Side-chain swaps in a minibinder for a STAS domain-containing protein

The target is a STAS domain-containing protein from the PVC group.

Target sequence: MGSGNNDNLTAAYIDQTAVIRVEGRGSFKVSPPMKQFIHQVIDQKTASRIWIDMSDCTGMDSTFMGVVAGLACLIKSKPDYSFKLINLSDKNKKLLVTLGVDRVVDFSMSATSEERAVMTHEATGAQTLEPDFANKLESAKTTLEAHETLVDINPDNFNKFKSVLEFLQDDVRNLSHE

Starting binder: MLSKEEKKEKEFEEARELAKEIVKKHNSFFDIMEKMDEVAEEKGYDSDIIDFFEYEILNAMFEKYEEKNQ

Predicted starting complex, target first:
């Protein structure tokens, strides 16, 4: 029996913080709804503090890390907002370091006193952030942008993703002519 | 009966070969990643093997890109 449905992304508001919880892998499948939710938080001003809770995250692909990097860069330009990964494992930190994402995103590995205090509050607005499999063009654009971001933050990533960028550019082109 | 280590070693070898096959059969990165995810689910790969699988996908894509552009 397959086990691929153990990956899950949920969001809630806890003590003026938008908290996105990653269970299982942070992957290209969950990256678009995560990006969409965080953009909505900013656009609708529903919270100024945004955390991704990595405590149950088992791994990440390059798309997820590229989206995280892009969100980190975006939010740095917005002085009223903050963005951080919390409960980051040693394994997941090493994944970020490999691509240079650790240099652009704030994170904590052990819960800080602030994090523990916030997380004791009642969560509101809990929801699952579902992948939108019907919108392949938007997913391909998100994936392309993620890899462009990985190259922008660390030019050494170009050798890793040169082929990926070419394939993704073709994907976007082809899906745009449907 | 294979030990835990021997089973993982076989899964790593399997993932390497499947990565080459997937990239050979598909021309879309999105289709490649969807197929990789489907195969990983069917095989019950853990996160470490999926990380390796993705790495081998990237290697195979790089080889395919080099052949196309050389």
């Amino acid at each position: 029996m397959g086990s691929g449905n153990n990956d899950n992304l949920t969001a809630a508001y806890i003590d003026q913080t938008a908290v996105i919880r990653v269970e299982g892998r942070g992957s290209f499948k969950v990256s678009p709804p995560m990006k969409q939710f965080i953009h909505q938080v900013i656009d609708q001003k529903t919270a100024s503090r945004i955390w991704i809770d990595m405590s149950d995250c088992t791994g990440m692909d390059s798309t997820f890390m590229g989206v995280v990097a892009g969100l980190a860069c975006l939010i740095k330009s917005k002085p009223d907002y903050s963005f951080k990964l919390i409960n980051l494992s040693d394994k997941n930190k090493k994944l970020l370091v490999t691509l240079g994402v650790d240099r652009v995103v704030d994170f904590s590995m052990s819960a800080t006193s602030e994090e523990r205090a916030v997380m004791t509050h009642e969560a509101t607005g809990a929801q699952t952030l579902e992948p939108d499999f019907a919108n392949k063009l938007e997913s391909a654009k998100t994936t392309l942008e993620a890899h462009e971001t990985l190259v922008d933050i660390n030019p050494d990533n170009f050798n890793k993703f040169k082929s990926v960028l070419e394939f993704l550019q073709d994907d976007v082109r082809n899906l745009s002519h449907e | 009966m294979l030990s835990k280590e021997e089973k993982k070693e076989k899964e790593f070898e399997e993932a390497r070969e499947l990565a080459k096959e997937i990239v050979k059969k598909h021309n879309s990165f999105f289709d490649i990643m969807e197929k990789m995810d489907e195969v990983a689910e069917e095989k019950g790969y853990d996160s470490d093997i999926i990380d390796f699988f993705e790495y081998e996908i990237l290697n195979a894509m790089f080889e395919k890109y080099e052949e196309k552009n050389q």

Nothing here was made or tested; all structures and binding effects are predictions.

The first candidate carries E41L, M61K and Y65V, and its interface is predicted to bind far worse. Binder M61 lies against target S163, V164 and F167, and Y65 against K162, S163 and E166; neither replacement keeps a steady contact. L41 only grazes the target's N-terminus. Losing the packing along that target helix is the likely cost, though the swaps are not separated. The starting binder remains the current lead.

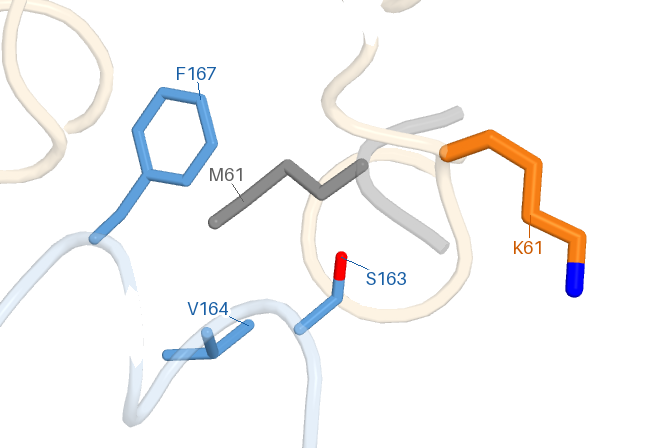
M61K beside target S163, V164 and F167, with the old side chain gray, the new one orange and target residues blue. Only one of the repeated predictions is pictured each time, with dashes for its possible hydrogen bonds; the text follows the consensus of the predictions, so the two can differ.

Probably, M61L with Y65W leaves the binder holding the target more tightly. L61 keeps only F167 of the methionine's partners. W65 preserves the tyrosine's packing and adds a hydrogen bond to target E166, so a broad ring with a donor may suit this spot. The pair is carried into the current lead.

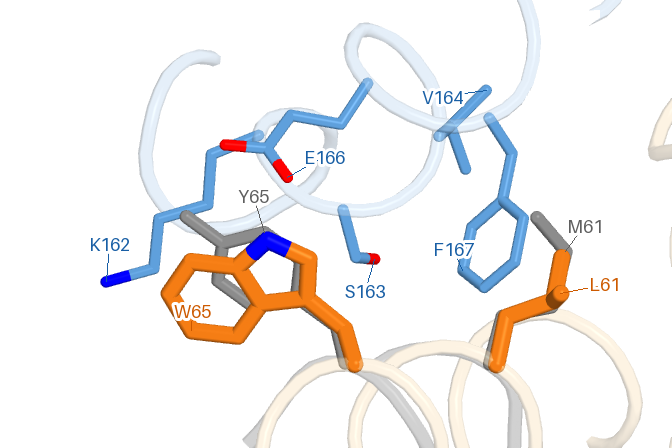
Y65W and M61L with target K162, S163, V164, E166 and F167.

It would seem that F29Y, F62Q and K68M together raise predicted affinity. Y29 repeats the phenylalanine's contacts with target T143, V164, F167, L168 and D171. Q62 exchanges packing on K162 for a hydrogen bond to S163, while M68 gives up a salt bridge to D170 and settles on F167. More nonpolar cover for that ring could help, but no swap can claim the gain alone. All three join the current lead.

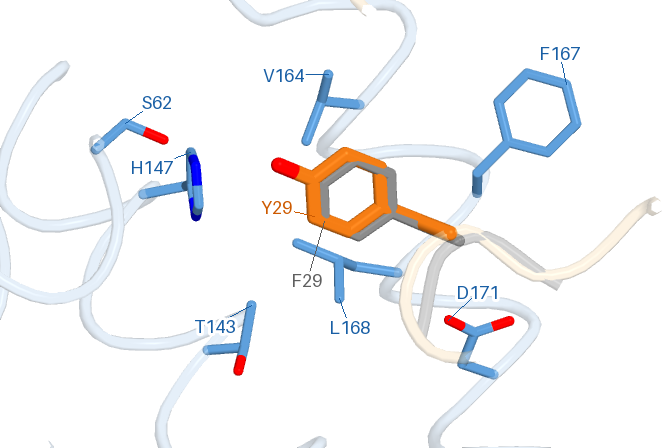
F29Y among target T143, H147, V164, F167, L168 and D171.

In the M33L and E41Q candidate, predicted recognition of the target is essentially intact. Leucine rests on target F28 as methionine does, and Q41 touches G2 where glutamate only brushes the N-terminus. Neither swap is kept.

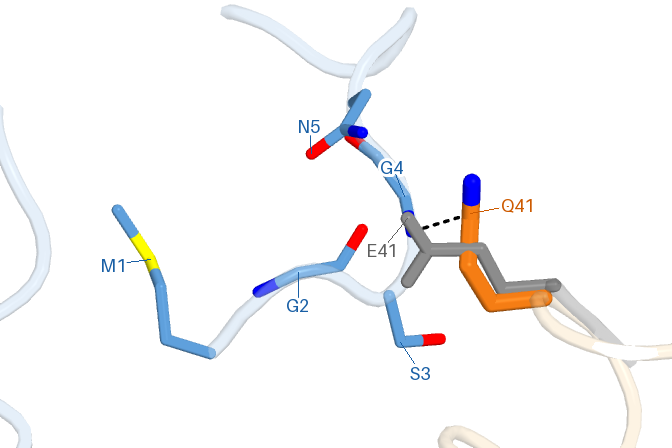
E41Q near target residues M1 through N5.

With M33L alone, the modelled interface binds no differently. Either hydrophobic side chain appears adequate against target F28, and the current lead keeps M33.

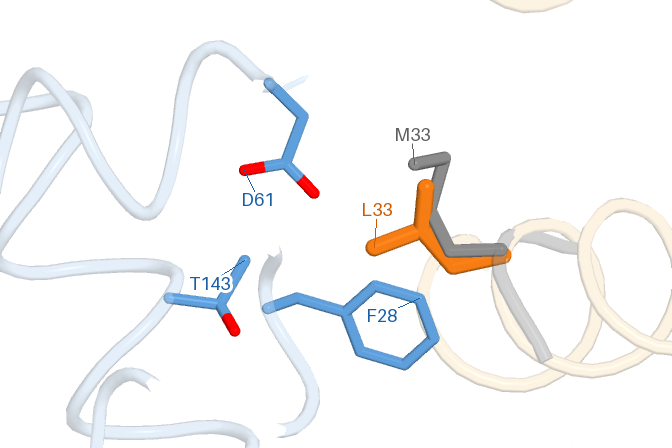
M33L with target F28, D61 and T143.

E41K probably leaves the binder attached about as tightly in the model. The lysine comes near target K29, a like charge, with no evident penalty. Position 41 seems too peripheral to matter much, and E41 stays.

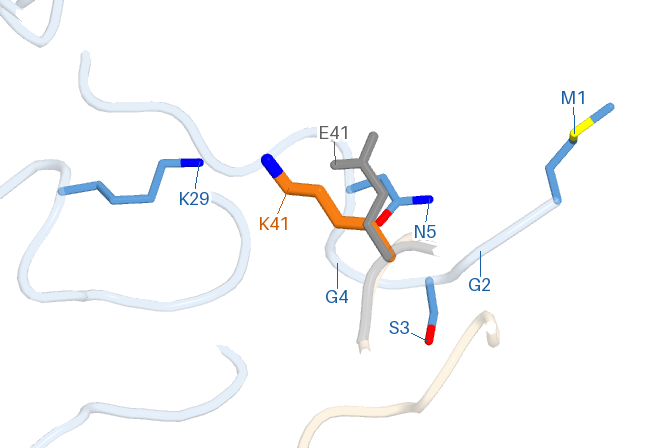
E41K with target M1 through N5 and K29.

F30M would seem to leave predicted affinity higher. Binder F30 packs against target F28 and S139. Methionine gives up F28 but reaches S139, A140, T143, L168 and D171, and the backbone hydrogen bond to D171 survives. A flexible chain plausibly fits between these target helices better than a rigid ring. This candidate becomes the current lead.

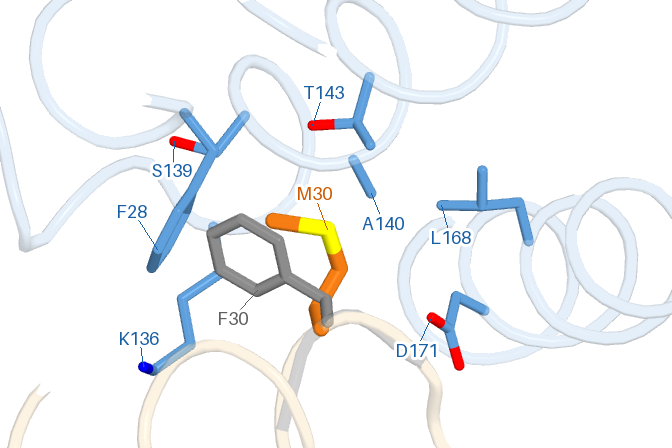
F30M with target F28, K136, S139, A140, T143, L168 and D171.

In the candidate combining E34R, L58I and L61R, computed recognition is poorer. R34 still touches target F28 but loses the glutamate's salt bridge to K136. Position 58 shifts from K160 and F161 to F161 and V164. R61 still lies on F167, while binder K64 leaves it. The lost ion pair or a charge at a nonpolar patch could be responsible, and the current lead stands.

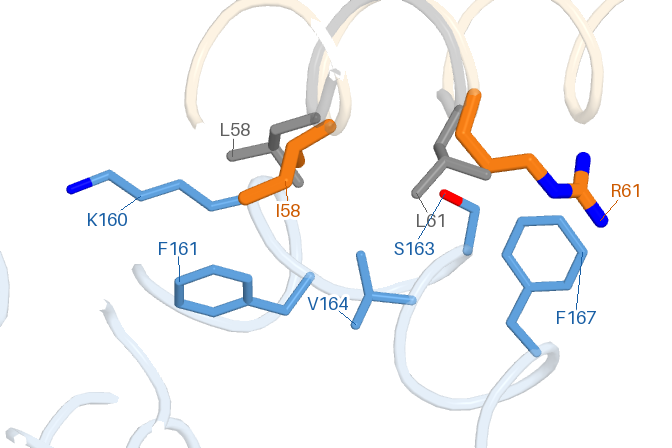
L58I and L61R with target K160, F161, S163, V164 and F167.

For N27D, Y29R and M30Q together, the interface is expected to bind far worse. No reliable placement on the target emerges, so new contacts cannot be read. N27 is marginal in the current lead, but Y29 and M30 fill the largely nonpolar surface around target T143 and L168. Making both polar likely removes a main anchor. The swaps are dropped.

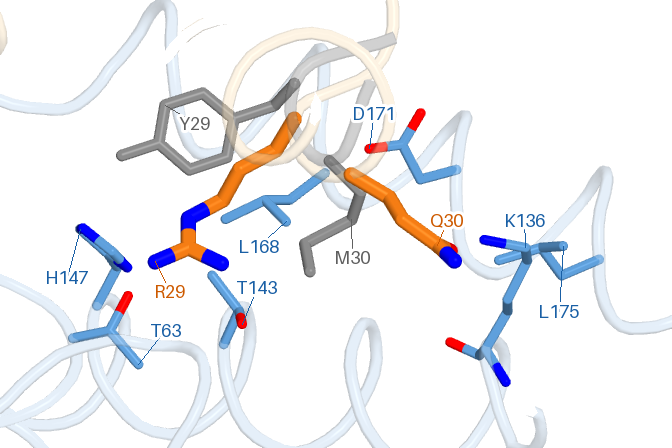
Y29R and M30Q laid onto the earlier design's pose, near target K136, T143, H147, L168 and D171.

K8E probably leaves modelled binding just as tight. Neither residue makes lasting contact from the binder's first helix, and K8 is retained.

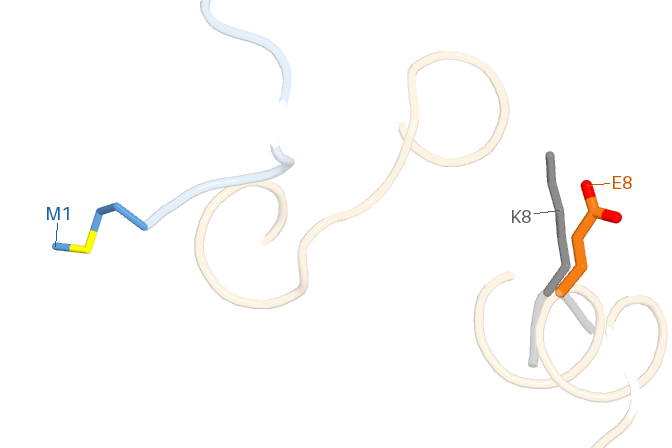
K8E with target M1.

It would seem that S47A leaves predicted affinity about where it is. Binder S47 hydrogen-bonds to target R25, K91 and the backbone of T58, whereas alanine merely packs on T58. Those bonds may be dispensable, or offset by a new salt bridge from binder E54 to R25. The current lead keeps serine.

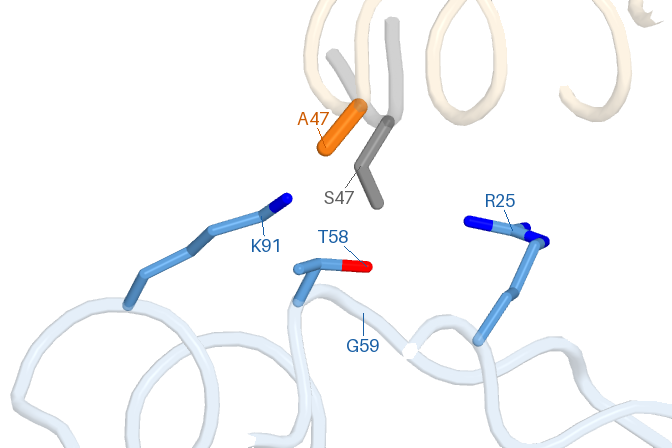
S47A with target R25, T58, G59 and K91.

In the E54A and Q62N candidate, computed recognition is about unchanged. Alanine loses the hydrogen bonds that E54 makes to target S62, but also removes a negative charge beside D61. N62 hydrogen-bonds to S163 and the backbone of K160, where Q62 now makes only glancing contact. Gains and losses may cancel, and neither swap is adopted.

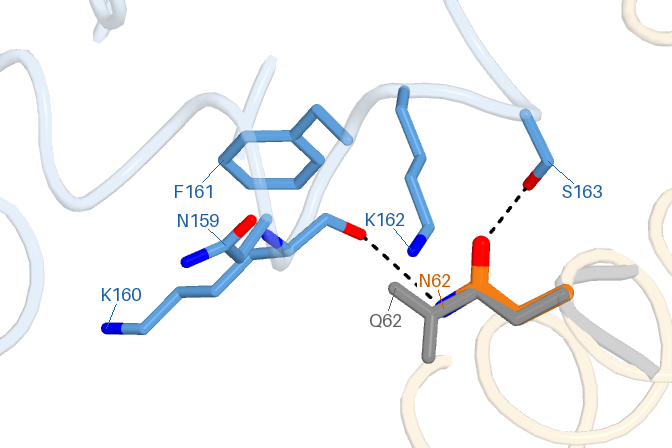
Q62N beside target residues N159 through S163.

With S47R and E54R, the interface is predicted to bind far worse. The serine's and glutamate's hydrogen bonds give way to like-charge encounters, R47 with target K91 and R54 with R25. Binder D48 and D51 lose their salt bridges to K91, and I50 comes off R25. Since alanine is tolerated at each position in earlier candidates, added charge and bulk are the likelier cause. The current lead holds.

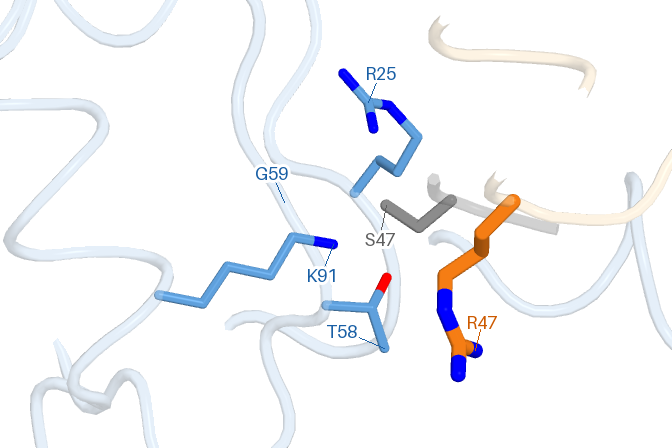
S47R with target R25, T58, G59 and K91.

D37K probably leaves predicted binding about as tight. The aspartate's salt bridge to target K29 is replaced by one from lysine to target D7, and binder E34 switches from K136 to K29. The charges seem simply to find new partners. D37 stays.

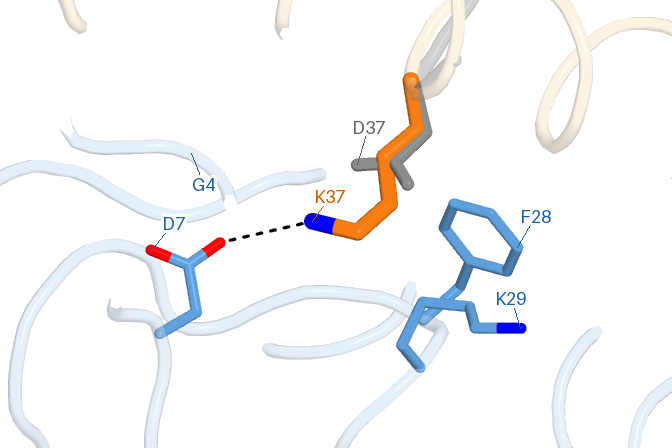
D37K with target G4, D7, F28 and K29.

L61M, restoring the starting residue, would seem to leave computed affinity where it is. Methionine adds target S163 and V164 to the leucine's contact with F167, while binder Y29 and K64 slip off that ring. The tie hints that the earlier gain from M61L with Y65W owes more to tryptophan, although the surrounding sequence now differs. L61 is kept.

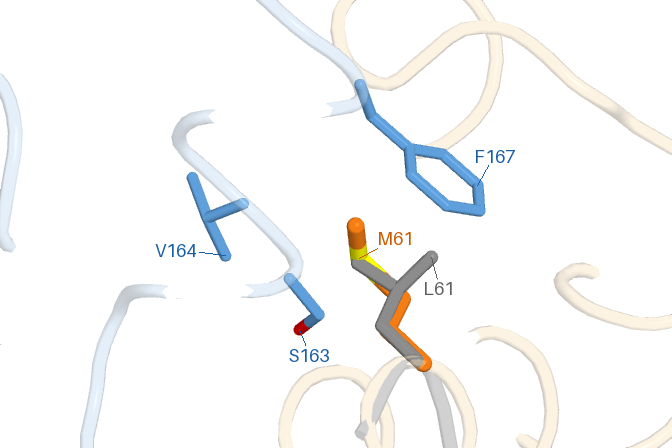
L61M with target S163, V164 and F167.

The best design overall carries F29Y, F30M, M61L, F62Q, Y65W and K68M. It is predicted to bind far better than the starting binder, with a confidently modelled interface.

Final binder: MLSKEEKKEKEFEEARELAKEIVKKHNSYMDIMEKMDEVAEEKGYDSDIIDFFEYEILNALQEKWEEMNQ

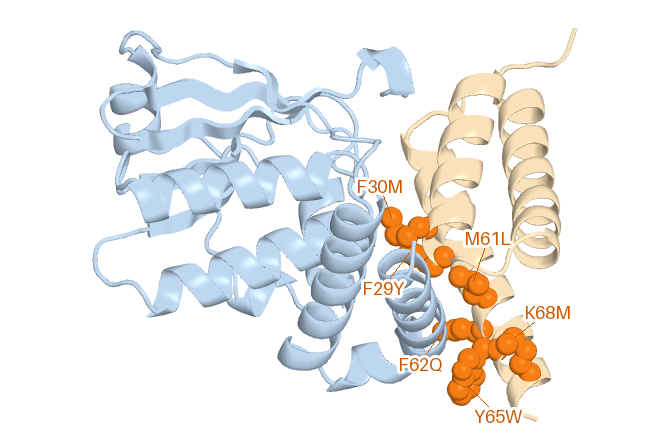
The final complex, with the target pale blue, the binder pale orange and side chains that differ from the start as orange spheres.

The predictions favor a hydrophobic anchor on target T143, V164, F167 and L168: an aromatic at binder position 29 and methionine at 30, both with backbone hydrogen bonds to target D171. Along the target's S163 to F167 stretch, they favor leucine or methionine at binder 61 and tryptophan at 65, with M68 and Q62 supported only as part of a group. Either methionine or leucine at 33 covers target F28.

Facing target R25 and K91, the favored designs keep binder D48 and D51 acidic and position 47 small. Binder positions 8, 37 and 41 tolerate charge reversal. The combinations to avoid, on these predictions, put arginines at 47 and 54, make 29 and 30 polar, or include a positive charge at 61 alongside a small residue at 65 or a lost salt bridge at 34.